Mutating a nanobody against a plasmid stabilization system protein

The target was a plasmid stabilization system protein from Pseudomonadota, or possibly one domain of it.

Target sequence: MGIVWTEEAIGDLEEILAYYYAEAGPATAQAVEERIVAEIMALTTFPERIRTSDRVPGARELVVRRLPYVVFVKGVPDGVVVLNVVHTARKFPE

Starting nanobody, numbered sequentially along the chain: DVQLQESGGGLVQAGGSLRLSCAASGSLSDFYGVGWWRQAPGKEREFVARITRKGRIYLADSVKGRFTISIDSAENTLALQMNRLKPEDTAVYYCFAFKYEYYWGQGTQVTVSS

Structure prediction before any mutation:
Amino acid sequence: MGIVWTEEAIGDLEEILAYYYAEAGPATAQAVEERIVAEIMALTTFPERIRTSDRVPGARELVVRRLPYVVFVKGVPDGVVVLNVVHTARKFPE
Amino acid sequence: DVQLQESGGGLVQAGGSLRLSCAASGSLSDFYGVGWWRQAPGKEREFVARITRKGRIYLADSVKGRFTISIDSAENTLALQMNRLKPEDTAVYYCFAFKYEYYWGQGTQVTVSS
């Protein structure tokens, strides 16, 4: 299949859910979850959406459409490893 | 393809209890979240409860202190224990599971008489 999530990426998704459950309610939280995961799973068909990251030099990323999230990924011979899901306004050191 | 089947619904008097169960065709531990929504006649769907993959629990404010959500890993079932039921809890209760998309059961009717 080719898409594997790290424990850190699963944790990132759960933090995003916690935010939306608290601030926008369950329907919005679940819609956000669904969009993020759907965008990642679409990489099995459209891997060209992974791009060199401007945010973290040397990294690869997928920008989630219509949401303020970016997904950091690593390519492997049989697919993609999802490393993190982070807010686009978050600043990374270095 | 994921199949979900609810059970345990029925008629109960106000103040009573019911336990709903949801059986899944795949392992519940493989999902990012599992839980319950409900829909009363003439109303929009309403969130009830969710357990995430890492075990975090969400409950709607209207059911906190009365409902408990749990997973029985040995039986591979999701449960909703509903205590101190009120007439406003009357609804069709739907089990859901999320991994790549949301999967839904067909629903089980809960009717709370006054």
């Amino acid at each position: 299949m080719g898409i594997v999530w790290t424990e850190e990426a699963i944790g990132d998704l759960e933090e995003i859910l916690a935010y939306y459950y608290a601030e926008a309610g369950p329907a919005t939280a679940q819609a956000v979850e669904e969009r993020i995961v759907a965008e990642i799973m679409a990489l099995t068909t459209f891997p060209e959406r992974i791009r060199t990251s401007d945010r973290v030099p040397g990294a690869r990323e997928l920008v989630v459409r219509r949401l303020p999230y970016v997904v950091f990924v690593k390519g492997v011979p049989d697919g993609v490893v999802v490393l993190n899901v982070v807010h686009t306004a978050r600043k990374f050191p270095e | 393809d994921v199949q979900l089947q609810e059970s345990g619904g029925g008629l109960v008097q106000a103040g009573g209890s019911l336990r709903l169960s949801c059986a899944a065709s795949g392992s519940l531990s493989d999902f990012y979240g599992v839980g319950w929504w409900r829909q009363a006649p003439g109303k929009e769907r309403e969130f009830v409860a969710r357990i995430t993959r890492k075990g975090r629990i969400y409950l709607a404010d209207s059911v906190k202190g009365r409902f408990t959500i749990s997973i029985d890993s040995a039986e591979n079932t999701l449960a909703l224990q509903m205590n101190r039921l009120k007439p406003e809890d009357t609804a069709v209760y739907y089990c859901f599971a999320f991994k790549y998309e949301y999967y839904w059961g067909q629903g089980t009717q809960v009717t709370v008489s006054s």

All structures and binding outcomes here were computed rather than measured.

The first mutant combined F96A, F98L and Y100R in CDR3, and what it produced was essentially unaltered predicted binding. Ala96 lost a faint contact with target Gln30, Leu98 kept target Glu33 and Glu34 but lost Val37, and Arg100 only grazed target Met41, against which the tyrosine had packed. New contacts elsewhere, including binder Tyr32 against target Trp5, may have compensated. The starting design remained the running best.

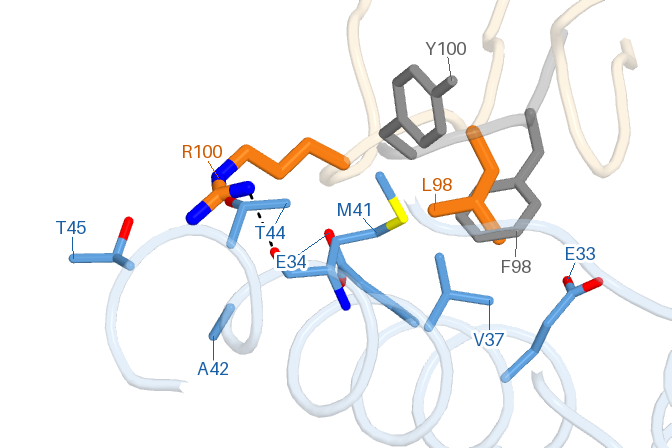
F98L and Y100R near target Glu33, Glu34, Val37 and Met41, with old side chains gray, new ones orange and target residues blue. These views use one predicted model apiece and draw its polar contacts as dashes; only those that persist from model to model count as bonds in the text.

The R50F, R53V, F96L mutant was predicted to perform far worse than the running best, and yielded no reliable complex. In CDR2, Arg50 had lain against target Tyr21 and formed a salt bridge with Glu33, while Arg53 had packed against target Ile10. Phenylalanine cannot form that salt bridge, a plausible cost, although the two accompanying mutations may also have contributed.

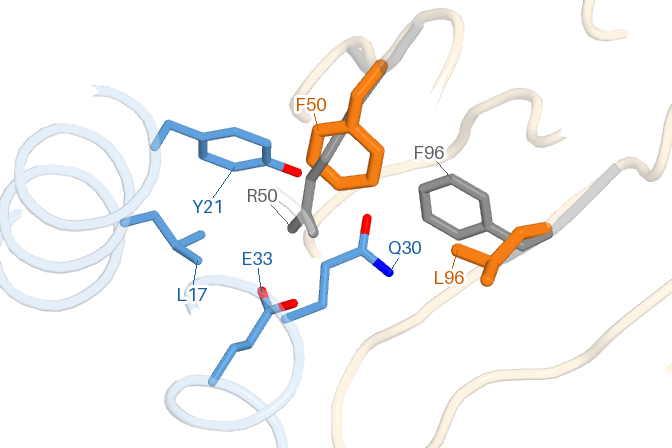
R50F and F96L, laid onto the earlier pose, near target Leu17, Tyr21, Gln30 and Glu33.

In the presence of R50K, Y58E and F98L, predicted binding appeared greatly diminished, and the nanobody could not be placed with confidence. Lysine kept the charge at position 50 but lacked arginine's broad guanidinium group. Glu58 replaced a CDR2 ring that had covered target Ala18 and Tyr21. Since F98L had been tolerated in the first mutant, the CDR2 mutations were the likelier causes.

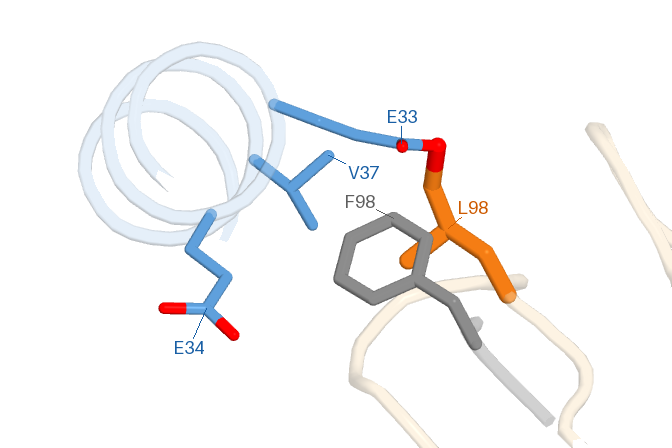
F98L beside target Glu33, Glu34 and Val37.

What R56Q, Y58M and F98R produced was much weaker predicted binding, with no dependable pose. Binder Arg56 had only brushed target Glu14 and Ala18, but the other two mutations removed well-packed rings, one from target Ala18 and Tyr21 and one from Glu33, Glu34 and Val37. Losing those flat surfaces probably mattered more.

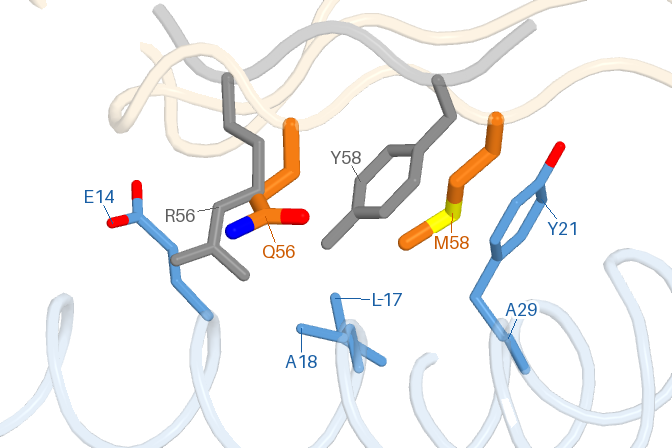
Y58M and R56Q near target Glu14, Leu17, Ala18 and Tyr21.

The single mutant F96A performed worse than the running best in the prediction. Phe96 had hardly reached target Gln30, and alanine made no lasting contact. Despite small gains elsewhere, framework Trp37 lost its packing against target Ala27 and its hydrogen bond to Gln30. This suggested that Phe96 supported a neighboring part of the interface.

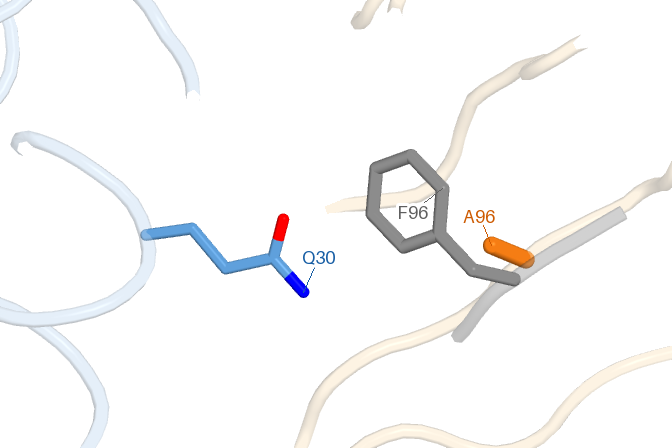
F96A beside target Gln30.

With Y58F, F98L and Y102D, modelled binding appeared sharply diminished, and no trustworthy complex emerged. Y58F preserved the ring against target Ala18 and Tyr21, and F98L had been tolerated once. Suspicion therefore fell on CDR3 position 102, where tyrosine had packed against target Gln30 and Glu34 and hydrogen-bonded to Glu33. Aspartate put a negative charge beside those two glutamates.

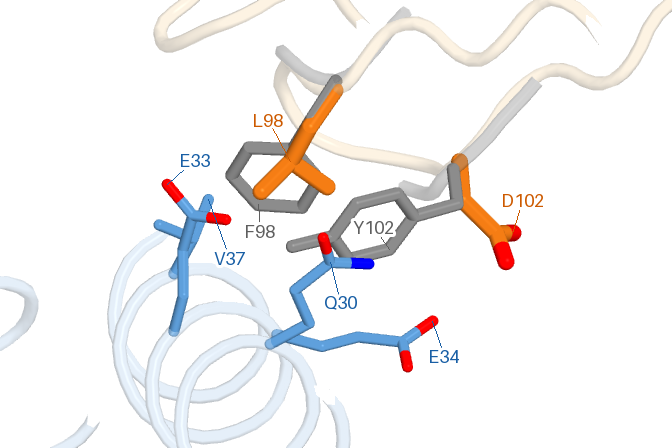
Y102D and F98L, laid onto the earlier pose, near target Gln30, Glu33, Glu34 and Val37.

What Y32F produced, from its position in CDR1, was tighter predicted binding. The tyrosine had only skimmed target Trp5, Glu33 and Val37, whereas phenylalanine packed against Trp5 and Val37. Removing the polar hydroxyl presumably let the ring settle onto this hydrophobic patch. This mutant became the running best, and Phe32 was carried forward.

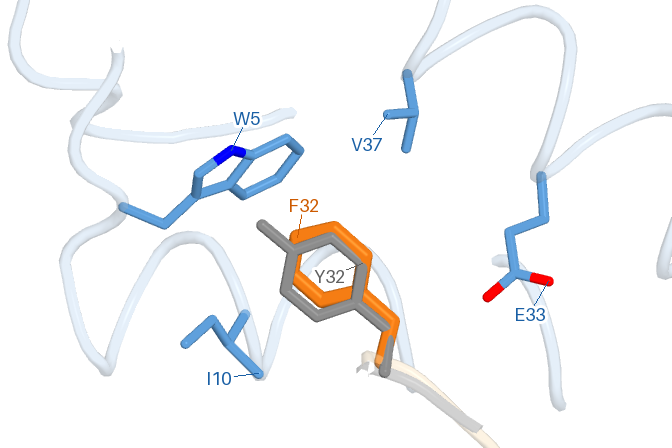
Y32F among target Trp5, Ile10, Glu33 and Val37.

The K54Q, R56L, E101H mutant was predicted to perform on a par with the running best, and was not kept. In the running best, CDR2 residues Lys54 and Arg56 formed salt bridges with target Glu7 and Glu15, respectively. Both were lost, but Gln54 retained the packing against target Ile10 and Glu14 and the backbone hydrogen bond to Glu14. Binder position 101 remained peripheral, and Phe32 gained target Leu13. The two salt bridges seemed dispensable in this combination.

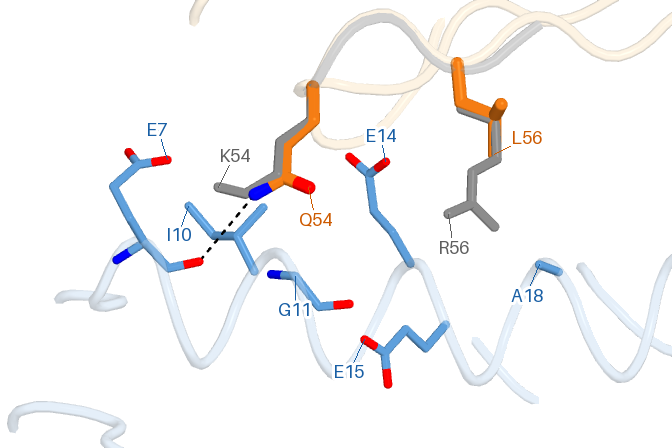
K54Q and R56L near target Glu7, Ile10, Glu14 and Glu15.

In the presence of K54R, Y58F and Y100D, predicted binding appeared enhanced. Arg54 kept the salt bridge to target Glu7 and the contacts with Ile10 and Glu14. Phe58 still covered target Ala18 and Tyr21, though without tyrosine's hydrogen bond to the Ala18 backbone. Asp100 gave up packing against target Val37 and Met41, while binder Phe32 gained target Leu13. These contacts did not readily explain the gain, and no single mutation could be credited. All three joined Phe32 in the new running best.

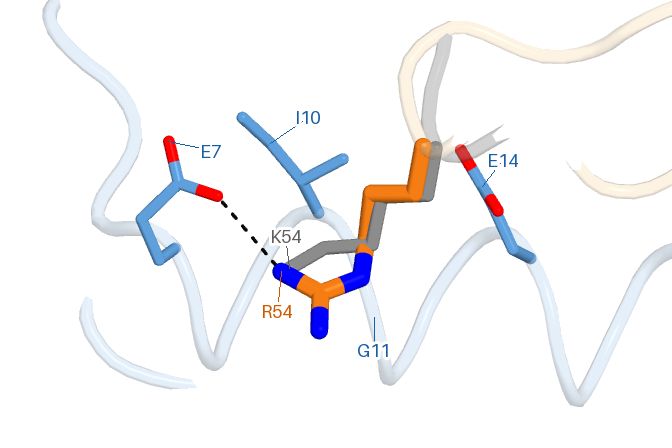
K54R beside target Glu7, Ile10, Gly11 and Glu14.

What R54Y alone produced was far weaker predicted binding, without a credible pose. Arginine had reached across target Ile10 and Glu14 to pair with Glu7. Because uncharged glutamine had been tolerated here, lost charge was probably not the whole explanation. A rigid ring may have fitted poorly where flexible, polar side chains had lain.

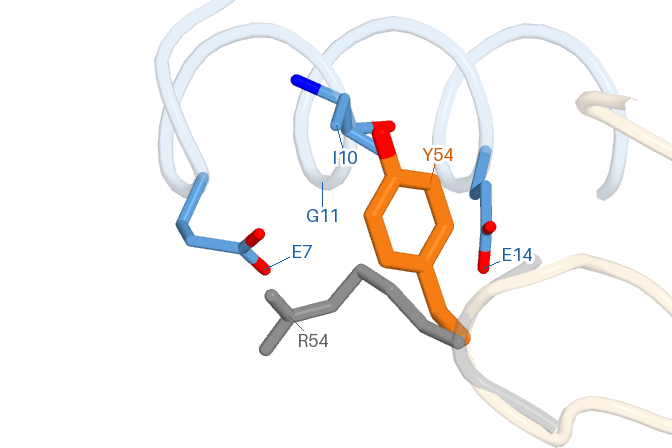
R54Y, laid onto the earlier pose, near target Glu7, Ile10, Gly11 and Glu14.

The F32V, R56H, F58Q mutant performed far worse than the running best in the model. Val32 made only glancing contacts where phenylalanine had packed against target Trp5, Leu13 and Val37. His56 traded the salt bridge with target Glu15 for a hydrogen bond to Glu14, and Gln58 kept target Tyr21 but lost Ala18. Binder Arg50 also lost target Leu17, and Arg54 switched its salt bridge from target Glu7 to Glu14. Removing two rings probably loosened the whole fit.

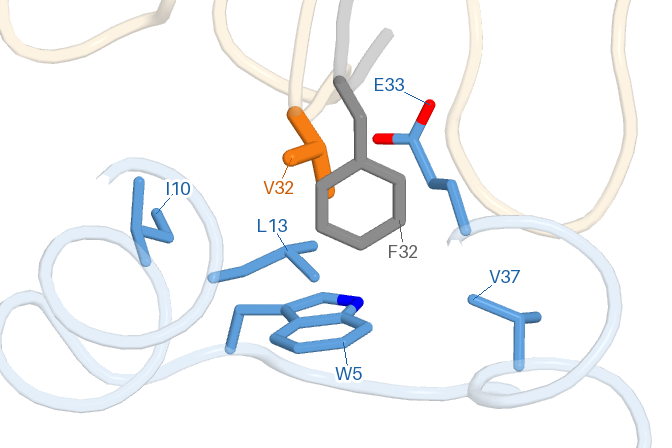
F32V among target Trp5, Ile10, Leu13, Glu33 and Val37.

With the reversions F32Y, R54K and F58Y, computed binding appeared greatly diminished. Yet each restored residue added a hydrogen bond: Tyr32 to target Trp5, Lys54 to the target's Glu7 backbone and Tyr58 to its Ala18 backbone. Meanwhile, binder Tyr32 no longer packed against target Leu13, and binder Arg50 lost target Leu17. Hydrophobic fit apparently counted for more than the extra hydrogen bonds. Only Y100D remained of the adopted mutations, so it could not sustain the gains alone.

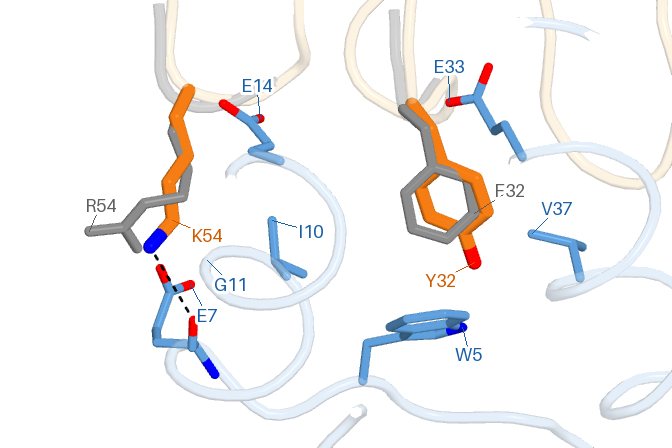
R54K and F32Y near target Trp5, Glu7, Ile10, Glu14 and Val37.

What R54F produced was much weaker predicted binding, and the placement of the nanobody became uncertain. Phenylalanine offered no polar group to target Glu7 or Glu14, both of which arginine had contacted. Together with R54Y, this suggested that the site disfavored an aromatic ring, with or without a hydroxyl.

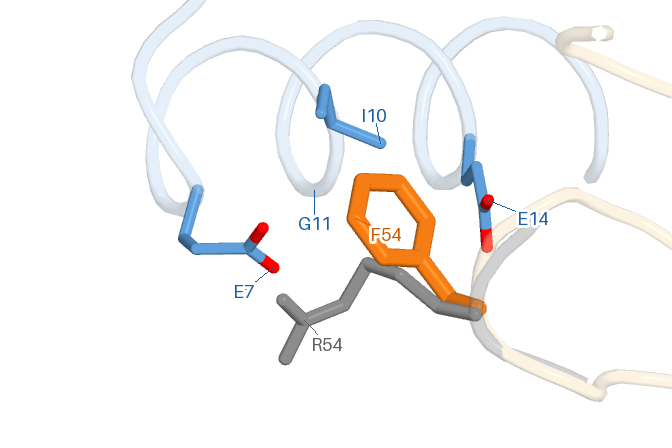
R54F, laid onto the earlier pose, near target Glu7, Ile10, Gly11 and Glu14.

The F32Q, F58I, K99E mutant was predicted to perform far worse than the running best, and gave no convincing complex. Gln32 brought a polar amide to target Trp5, Leu13 and Val37, and Ile58 replaced the flat ring against target Ala18 and Tyr21 with a branched chain. Binder Lys99 had scarcely touched target Val37, but reversing its charge near an acidic surface could also have hurt.

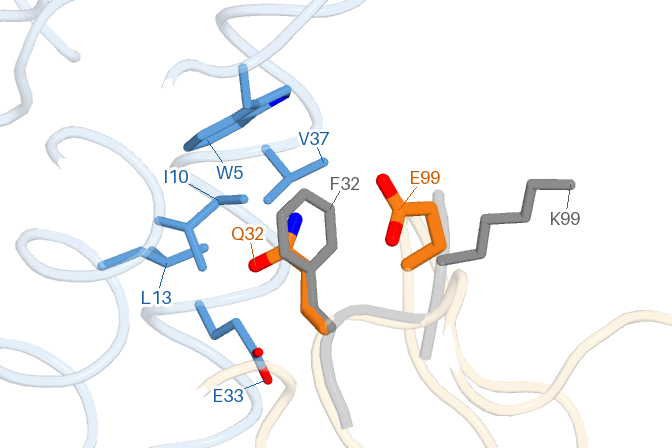
F32Q and K99E, laid onto the earlier pose, near target Trp5, Leu13, Glu33 and Val37.

In the presence of R54L, F58E and F98D, predicted binding appeared severely diminished, again with no reliable pose. Leu54 could not pair with target Glu7, Glu58 put a charge against target Ala18 and Tyr21, and Asp98 put a like charge beside target Glu33 and Glu34. Any of these could have been responsible.

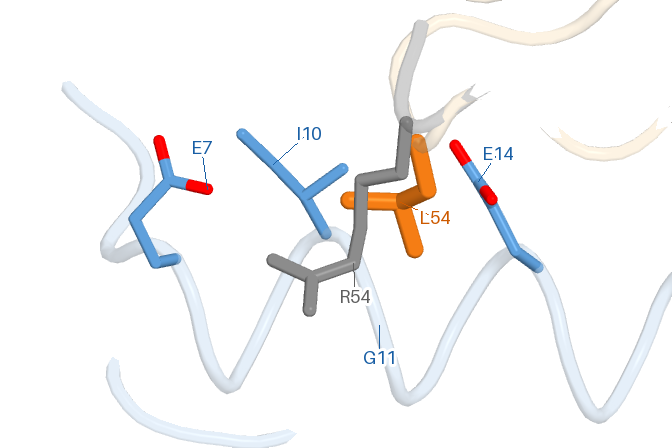
R54L, laid onto the earlier pose, near target Glu7, Ile10, Gly11 and Glu14.

What F98R produced on its own was far weaker predicted binding. Like phenylalanine, arginine packed against target Glu33, Glu34 and Val37, but it formed no salt bridge with either glutamate. Binder Trp37 lost target Pro26 and binder Arg50 lost target Leu17, although CDR2 gained other contacts, including a salt bridge from Arg53 to target Glu7. The contacts explained the size of the drop only partly, but the site seemed to prefer a hydrophobic side chain despite its acidic neighbors.

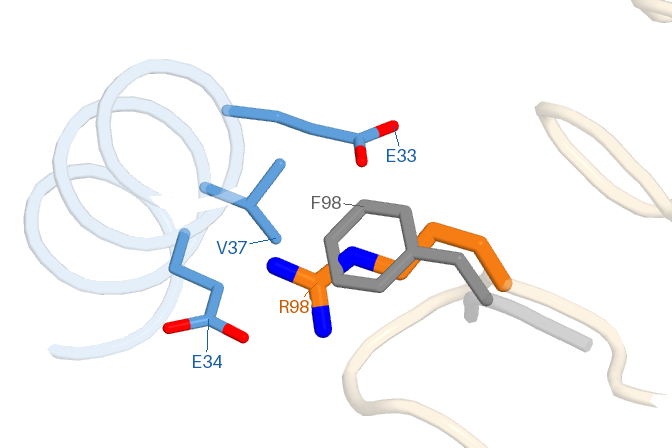
F98R beside target Glu33, Glu34 and Val37.

The best design overall carried Y32F, K54R, Y58F and Y100D. Its interface was modelled with confidence, and its predicted binding was far better than that of the starting nanobody.

Final sequence: DVQLQESGGGLVQAGGSLRLSCAASGSLSDFFGVGWWRQAPGKEREFVARITRRGRIFLADSVKGRFTISIDSAENTLALQMNRLKPEDTAVYYCFAFKDEYYWGQGTQVTVSS

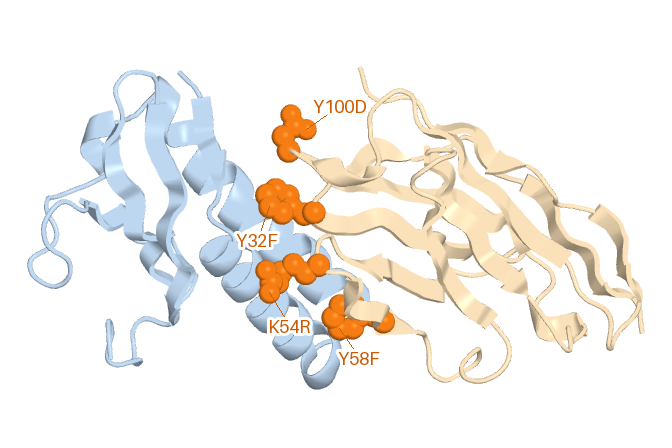
The final complex, with the target pale blue, the binder pale orange and side chains that differ from the start as orange spheres.

The predictions favored a binder that laid rings on the target's nonpolar surfaces: Phe32 on target Trp5, Leu13 and Val37, Phe58 on target Ala18 and Tyr21, and Phe98 on target Val37 and the adjacent Glu33 and Glu34. Tyrosine also served at position 58, as leucine did at 98 in one combination. Framework Trp37 and Phe47 covered target Tyr21, Pro26, Ala27 and Gln30, with Phe96 apparently supporting Trp37.

For the target's glutamates, the favored design used Arg50 and Tyr102 at Glu33, Thr52 and the backbone of residues 53 and 54 at Glu14, Arg54 at Glu7 and Arg56 at Glu15. Position 54 seemed to need a flexible, polar side chain, whereas position 100 needed no close packing. The predictions argued against rings at 54, arginine at 98 and alanine at 96. Less certainly, because the mutations came in combinations, they also disfavored replacing Arg50, losing the rings at 32 or 58, and placing acidic residues at 98 or 102.